The target is a YbaK/aminoacyl-tRNA synthetase-associated domain-containing protein from Bacillota. The site spans helices, a strand and nearby loops, mixing hydrophobic and polar side chains.

Target sequence: MDLAHPEWNAKNLFIRDDKKRHYYLISVKGDKRVDLKTFRKRYGLRALSFASENDLLTIMGLTPGSVTPLGLLNDADCKVHFYLDAEFVGNLIGVHPNDNTATVWLNADTLVNLIKAHGNDVDIVELNG

Starting nanobody (VHH): QLQLVETGGGLVKPGGSLRLSCVVSGFTFSNYLDAWVRQAPGKELEWVSTIFQSKGLIYYEDSVRGRFTISTDNAKNTLYLQMSSLKPEDTAVYYCARIDLRTGGLSLGGGPWGQGTQVTVSS

A model of the two together, with the target as the first chain:
């Protein structure tokens, strides 16, 4: 069995604005859908789209299909803003290593603290779809 | 090549103590976190504790907080996990890991092919 808690598996969206100046990673439960138009309006952001494969490689050191919050530890310039769905607070979150070979389960607060300690901006937000 | 080798596991009764050691050798990243992870029988890998030496930060998962202590001895290139008040649910293979903060690469210990060190807590 690949997943101990399949309902808490994270889905990770790597996003950029239309000027390619601001980058975001949004982590939600795997079955949740995030509307980028609603997201941008709620947080006062420019128009959003998925970041390119080149962005994923150069900023996060990841290949397509392997997006993970642990990849933020590759963001040397700390340019990516991490948004974690509040649904994970007080619970475990399932993330995979950078090469997508296994799932590692950790307290969501531990993940947030690791990323903050690296230097990225982090917000815990309600993402209702 | 970065290598991490765990030792110090064993069979212990509930309430007992063990100290795990993780010797790190080979190429060393300039900016990294160290962690202990474990895998109970039939379960996926679970984080246990993390130390971010350069920032002076230590984190424990809820299930072990107050019972386990992570530490390092840089002169010996060794990461430790002092485990106290052990419970049957702590039974697992324990691995050390180093996360390279520049590349995000996760290097699991256990010598060749992730052997780890077995901790068994049984009455």
């Amino acid at each position: 069995m690949d997943l101990a808690h399949p309902e808490w598996n994270a889905k990770n969206l790597f996003i950029r604005d239309d000027k390619k100046r601001h980058y975001y990673l949004i982590s939600v439960k795997g079955d949740k859908r995030v509307d980028l138009k609603t997201f941008r309006k709620r947080y006062g952001l420019r128009a959003l789209s998925f970041a390119s494969e080149n962005d994923l490689l150069t900023i996060m050191g990841l290949t397509p299909g392997s997006v993970t919050p642990l990849g933020l530890l590759n963001d040397a310039d700390c340019k990516v803003h991490f948004y974690l769905d509040a649904e994970f607070v007080g619970n475990l979150i399932g993330v995979h290593p950078n090469d997508n070979t296994a799932t590692v389960w950790l307290n969501a607060d531990t993940l947030v603290n690791l990323i903050k300690a690296h230097g990225n901006d982090v917000d815990i937000v309600e993402l209702n779809g | 090549q970065l290598q991490l080798v765990e030792t110090g596991g064993g069979l212990v009764k509930p309430g007992g103590s063990l100290r795990l050691s993780c010797v790190v050798s080979g190429f060393t990243f300039s900016n990294y976190l160290d962690a202990w992870v474990r895998q109970a029988p039939g379960k996926e890998l679970e984080w246990v504790s993390t130390i971010f030496q350069s920032k002076g930060l230590i984190y424990y998962e809820d299930s072990v907080r107050g019972r386990f202590t992570i530490s390092t001895d840089n002169a010996k290139n060794t990461l430790y996990l002092q485990m106290s008040s052990l419970k049957p649910e702590d039974t697992a293979v324990y691995y050390c890991a180093r996360i390279d903060l520049r590349t995000g690469g996760l290097s699991l210990g256990g010598g060749p092919w992730g052997q780890g060190t077995q901790v068994t807590v049984s009455s």

Numbering runs sequentially along each chain, not by an antibody scheme, and every swap is in the binder. All complexes here are computed models, so the outcomes are predictions, not measurements.

What do p.Tyr59Asn in CDR2 and p.Gly104Tyr and p.Leu106Tyr in CDR3 do for the starting design, which has no reliable placement on the target? This variant underperforms in silico. Its placement is also uncertain, so contacts cannot explain why.

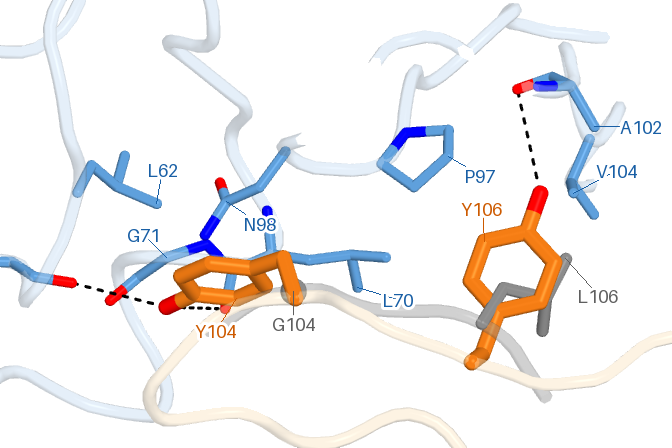
The p.Gly104Tyr and p.Leu106Tyr swaps are overlaid near target Met60, Leu70 and Pro97, with old side chains gray, new ones orange and target residues blue. Here and below, any dashes link polar atoms that lie close in one sampled model; the text counts only contacts that most of the models share.

How does p.Asp100Gly, removing a CDR3 charge with no known partner, compare with the start? The two perform about equally in silico, and the start stays. Gly100 makes no consistent target contact.

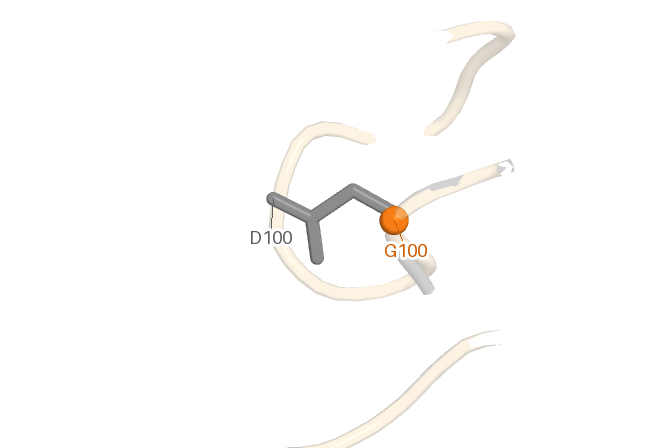
An overlay shows p.Asp100Gly, with no target residue close enough to draw.

What if p.Asp100Gly comes with p.Tyr59Ile and p.Leu101Phe, again replacing residues without defined contacts? The combination outperforms the start in silico and becomes the current lead. Ile59 rests against target Thr110 and Leu114, Phe101 meets target Leu73, and Gly100 grazes target Asn74. Hydrophobic packing plausibly helps, though this variant cannot divide the credit.

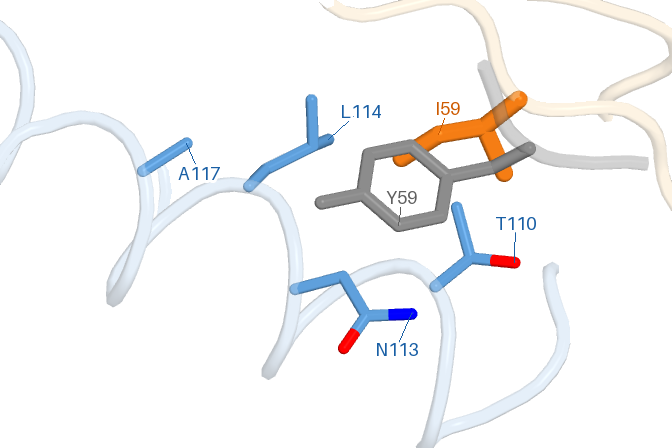
The p.Tyr59Ile swap appears beside target Thr110, Asn113 and Leu114.

In CDR3, Ile99 has no lasting target contact, so what does p.Ile99Phe do? It outperforms the current lead in silico and is kept. Phe99 lies against target Leu70 and Leu73, suggesting that the ring reaches a hydrophobic patch isoleucine missed. Binder Thr50 gains target Leu114, while binder Phe101 leaves target Leu73.

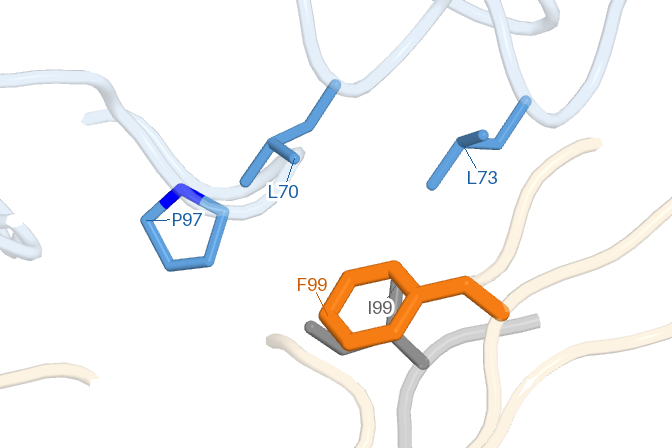
Target Leu70, Leu73 and Pro97 are drawn around p.Ile99Phe.

What follows from p.Ser107Asn, at another CDR3 position without a steady partner? The variant outperforms in silico and becomes the current lead. Asn107 packs against target Asn74 and hydrogen-bonds to its backbone, probably because the amide reaches farther than serine's hydroxyl.

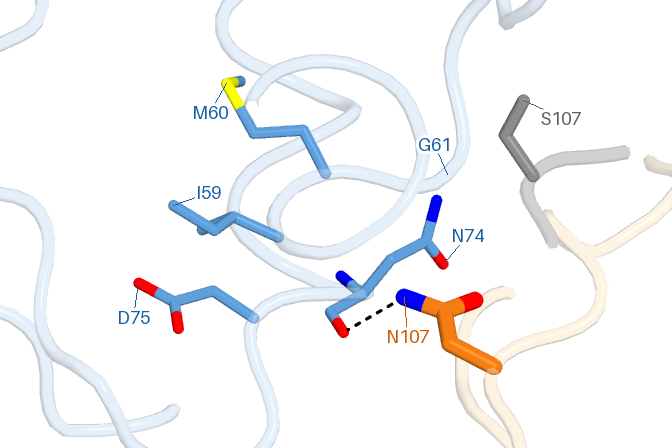
An overlay shows p.Ser107Asn near target Gly61, Asn74 and Asp75.

Binder Asn31 in CDR1 brushes target His118, Phe99 covers target Leu70 and Leu73, and Phe101 now meets target Ala76. How do p.Asn31Arg, p.Phe99Trp and p.Phe101Trp fare? They underperform heavily in silico. Arg31 has no stable contact, Trp99 keeps only Leu70, and Trp101 skims target Asn74. Framework Trp47 loses target Leu70, Val104 and Leu114, so the larger rings may disturb neighboring packing.

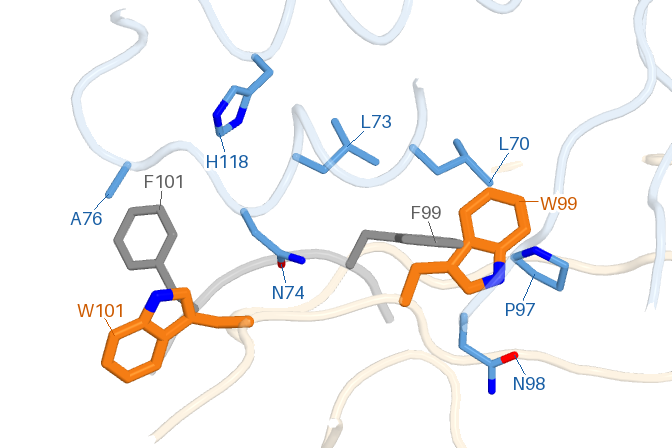
The p.Phe99Trp and p.Phe101Trp swaps appear with target Leu70, Leu73 and Ala76.

What happens with p.Phe52Ile, where the CDR2 ring lies against target Ala117 and His118? The variant underperforms by a wide margin in silico. It can no longer be placed reliably, suggesting that a smaller, branched hydrophobe cannot replace the flat ring.

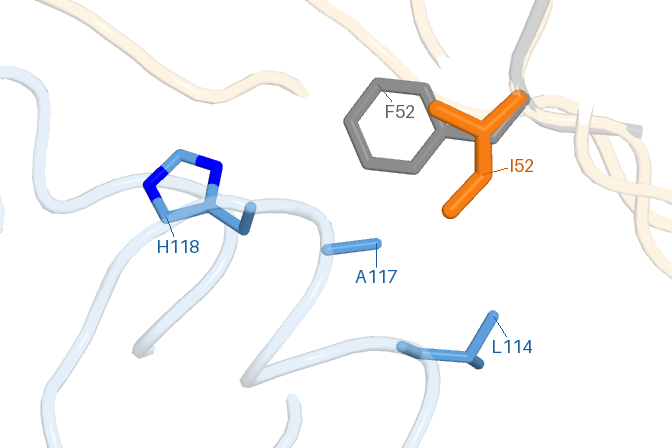
The p.Phe52Ile swap is laid onto the earlier pose near target Ala117 and His118.

How does p.Lys55Arg fare, given that CDR2's Lys55 leans on target Ala117? Despite keeping the charge, it greatly underperforms in silico. Arg55 retains that packing and hydrogen-bonds to the backbone of target Ala117 and His118, while binder Glu44 gains target Ala4. These contacts do not explain the drop.

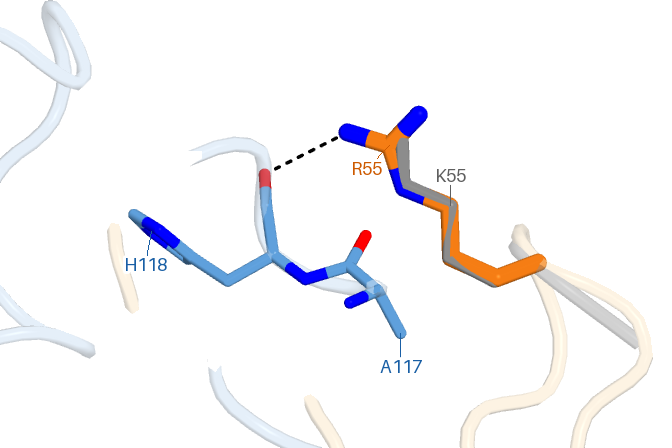
Target Ala117 and His118 are shown with p.Lys55Arg.

Binder Thr50 in CDR2 touches target Leu114, Asn107 bonds to target Asn74, and Gly110 in CDR3 grazes target Asn74 and Asn98. What comes of p.Thr50Trp, p.Asn107Leu and p.Gly110Tyr? In silico, they underperform severely. No dependable pose emerges; added bulk or loss of the hydrogen-bonding amide could be responsible.

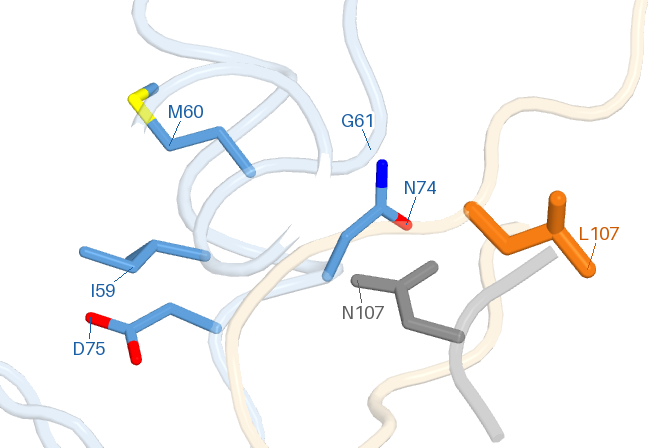
The p.Asn107Leu swap is laid onto the earlier pose near target Gly61 and Asn74.

What about p.Asn31Ser, p.Phe52Met and p.Gly100Tyr, where Asn31 brushes target His118, Phe52 covers target Ala117 and His118, and Gly100 skims target Leu73 and Asn74? This set underperforms sharply in silico. Met52 meets target Leu114 instead, while Ser31 and Tyr100 find no steady partner. Binder Tyr32 gains a hydrogen bond to target His118, but framework Leu45 loses its backbone bond to target Thr103. Losing the Phe52 ring may contribute.

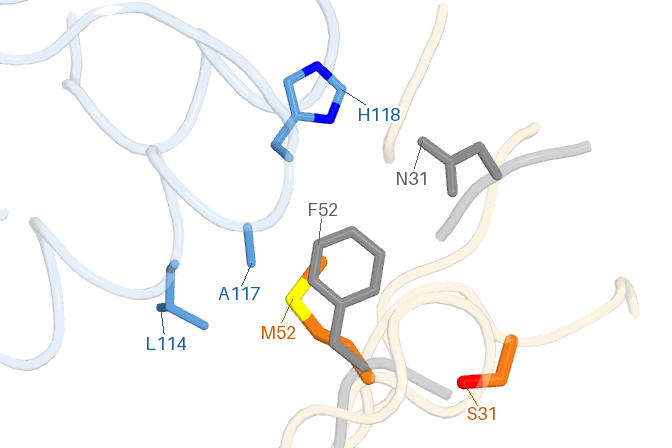
The p.Phe52Met and p.Asn31Ser swaps appear with target Leu114, Ala117 and His118.

How do p.Asn31Met, p.Gly100Asn and p.Asn107His compare, replacing those same glancing residues at 31 and 100 and the amide bonded to target Asn74? They strongly underperform the current lead in silico. None of the new residues holds a contact, and the pose shifts. Binder Phe101 gains a backbone hydrogen bond to Asn74, but binder Leu33 loses target Leu73 and the bond to target Thr103 breaks, losses that may outweigh the gain.

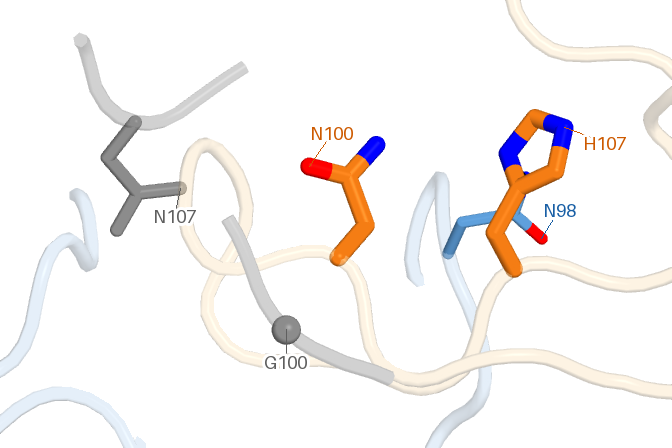
An overlay shows p.Asn107His and p.Gly100Asn with target Asn98.

In CDR3, Gly100 skims target Leu73 and Asn74, Phe101 touches target Ala76, and Gly105 has no regular partner. What do p.Gly100Asp, p.Phe101Leu and p.Gly105Arg yield? The variant underperforms greatly in silico. Leu101 engages target Leu73 and Asn74, and Arg105 meets target Asn98. However, the binder moves, losing Phe52's packing against target Ala117 and the bond to target Thr103, probably a poor trade.

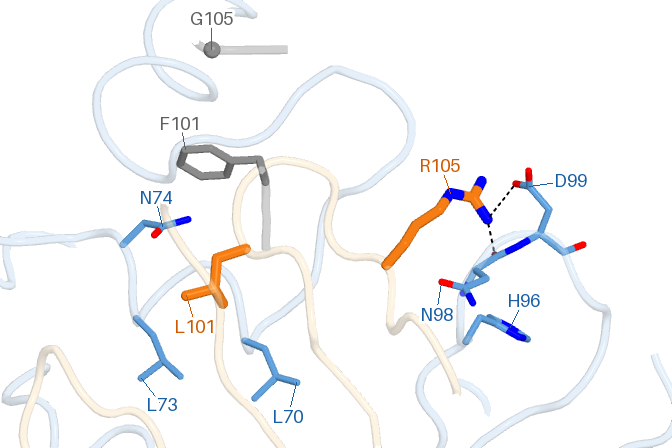
The p.Phe101Leu and p.Gly105Arg swaps are overlaid near target Leu73, Asn74 and Asn98.

What does p.Lys55His do in place of the lysine resting on target Ala117? In silico, it underperforms by a large margin. His55 packs against and hydrogen-bonds to target His118, but the pose shifts and binder Leu33, Leu45 and Trp47 lose target Leu73, Thr103 and Leu114, respectively. The local bond seems to come at the wider interface's expense.

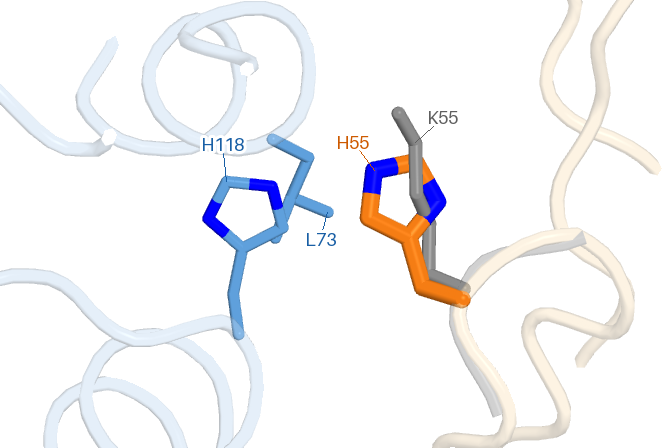
An overlay shows p.Lys55His with target Leu73 and His118.

Binder Asn31 grazes target His118, Thr50 meets target Leu114, and Ile59 meets target Thr110 and Leu114. How do p.Asn31Glu, p.Thr50Asp and p.Ile59Ser fare? Together they underperform drastically in silico. The placement becomes uncertain, plausibly because charged and small polar groups make poor partners for a leucine.

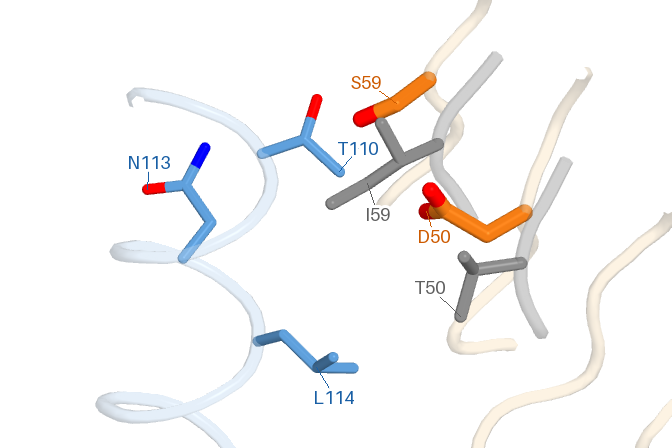
The p.Ile59Ser and p.Thr50Asp swaps appear beside target Thr110, Asn113 and Leu114.

What results from p.Phe52Lys, p.Phe99Trp and p.Asn107Val, replacing the ring on target Ala117 and His118, the ring on target Leu70 and Leu73, and the amide on target Asn74? This variant underperforms steeply in silico. Lys52 makes only glancing contacts, Trp99 trades Leu73 for target Pro97, and Val107 has no steady partner. Framework hydrogen bonds to target Thr103 and from Glu44 to target Trp105 also vanish, suggesting widespread disruption.

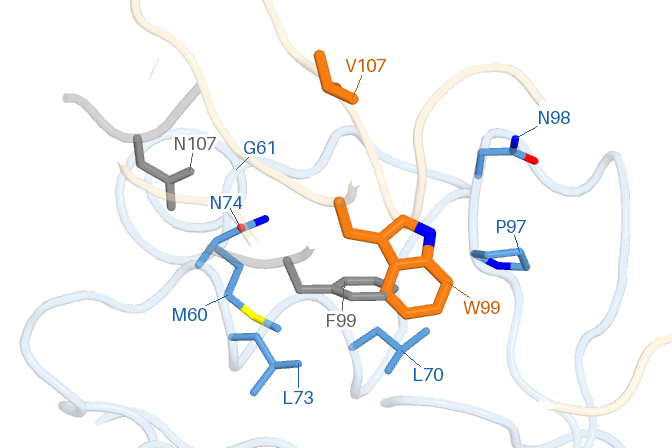
Target Leu70, Leu73, Asn74 and Pro97 are drawn with p.Phe99Trp and p.Asn107Val.

What if p.Ile59Tyr restores the starting residue where isoleucine contacts target Thr110 and Leu114? The reversal underperforms in silico. Tyr59 keeps Leu114 but exchanges Thr110 for target Asn113. This isolated swap suggests that compact isoleucine fits the helix face better.

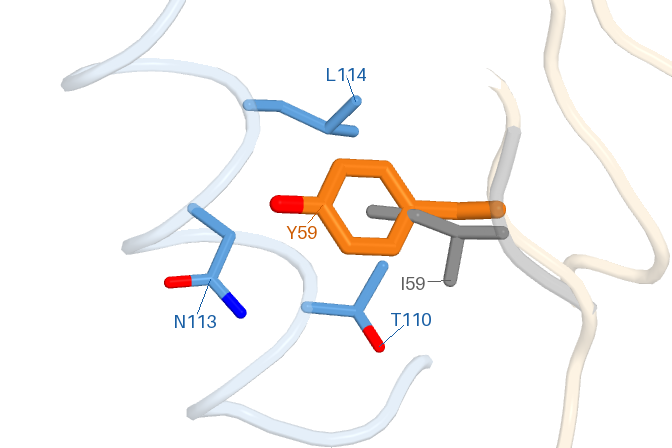
The p.Ile59Tyr swap is shown with target Thr110, Asn113 and Leu114.

Binder Thr50 touches target Leu114, Phe99 covers target Leu70 and Leu73, and Gly109 in CDR3 brushes target Gly61, Asn74 and Asn98. How do p.Thr50Met, p.Phe99Val and p.Gly109His compare? They underperform heavily in silico, with no trustworthy pose. Valine may be too short for the leucine patch, or the larger residues may crowd the interface.

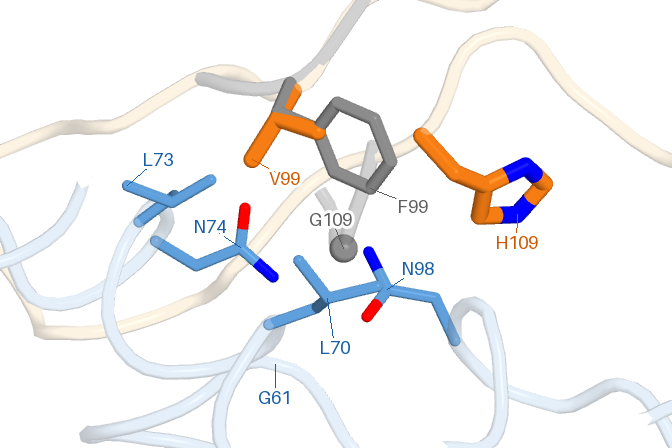
The p.Phe99Val and p.Gly109His swaps are laid onto the earlier pose near target Leu70, Leu73 and Asn74.

The best design carries p.Tyr59Ile, p.Ile99Phe, p.Asp100Gly, p.Leu101Phe and p.Ser107Asn, and it far outperforms the start in silico.

Final sequence: QLQLVETGGGLVKPGGSLRLSCVVSGFTFSNYLDAWVRQAPGKELEWVSTIFQSKGLIIYEDSVRGRFTISTDNAKNTLYLQMSSLKPEDTAVYYCARFGFRTGGLNLGGGPWGQGTQVTVSS

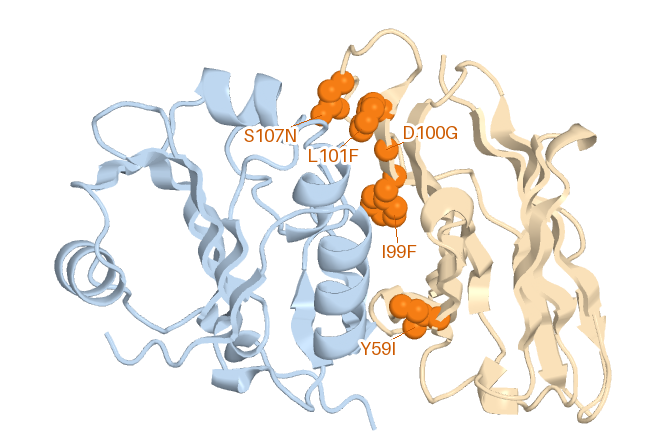
The whole complex shows the target in pale blue and the binder in pale orange, with side chains that differ from the start as orange spheres.

The predictions favor a binder whose framework pairs with the target's strand: Leu45 forms backbone hydrogen bonds with target Thr103 and Trp105, and Trp47 bonds to Trp105 while covering nearby hydrophobic residues. Binder Glu44 adds a hydrogen bond to target Trp105, and Glu61 bonds to target Asn107 and Thr110. These framework positions were never varied.

In the loops, the predictions favor closely fitted side chains: phenylalanine at 99 for target Leu70 and Leu73, phenylalanine at 52 for target Ala117 and His118, isoleucine at 59 for target Thr110 and Leu114, lysine at 55 for target Ala117, and asparagine at 107 for the backbone of target Asn74. They disfavor isoleucine at 52, tyrosine at 59, and arginine or histidine at 55. Tryptophan or valine at 99 and bulk or charge at 50 also look unfavorable, though they were seen only alongside other swaps. In these models, a new local contact does not make up for disturbing the strand pairing and the packing around it.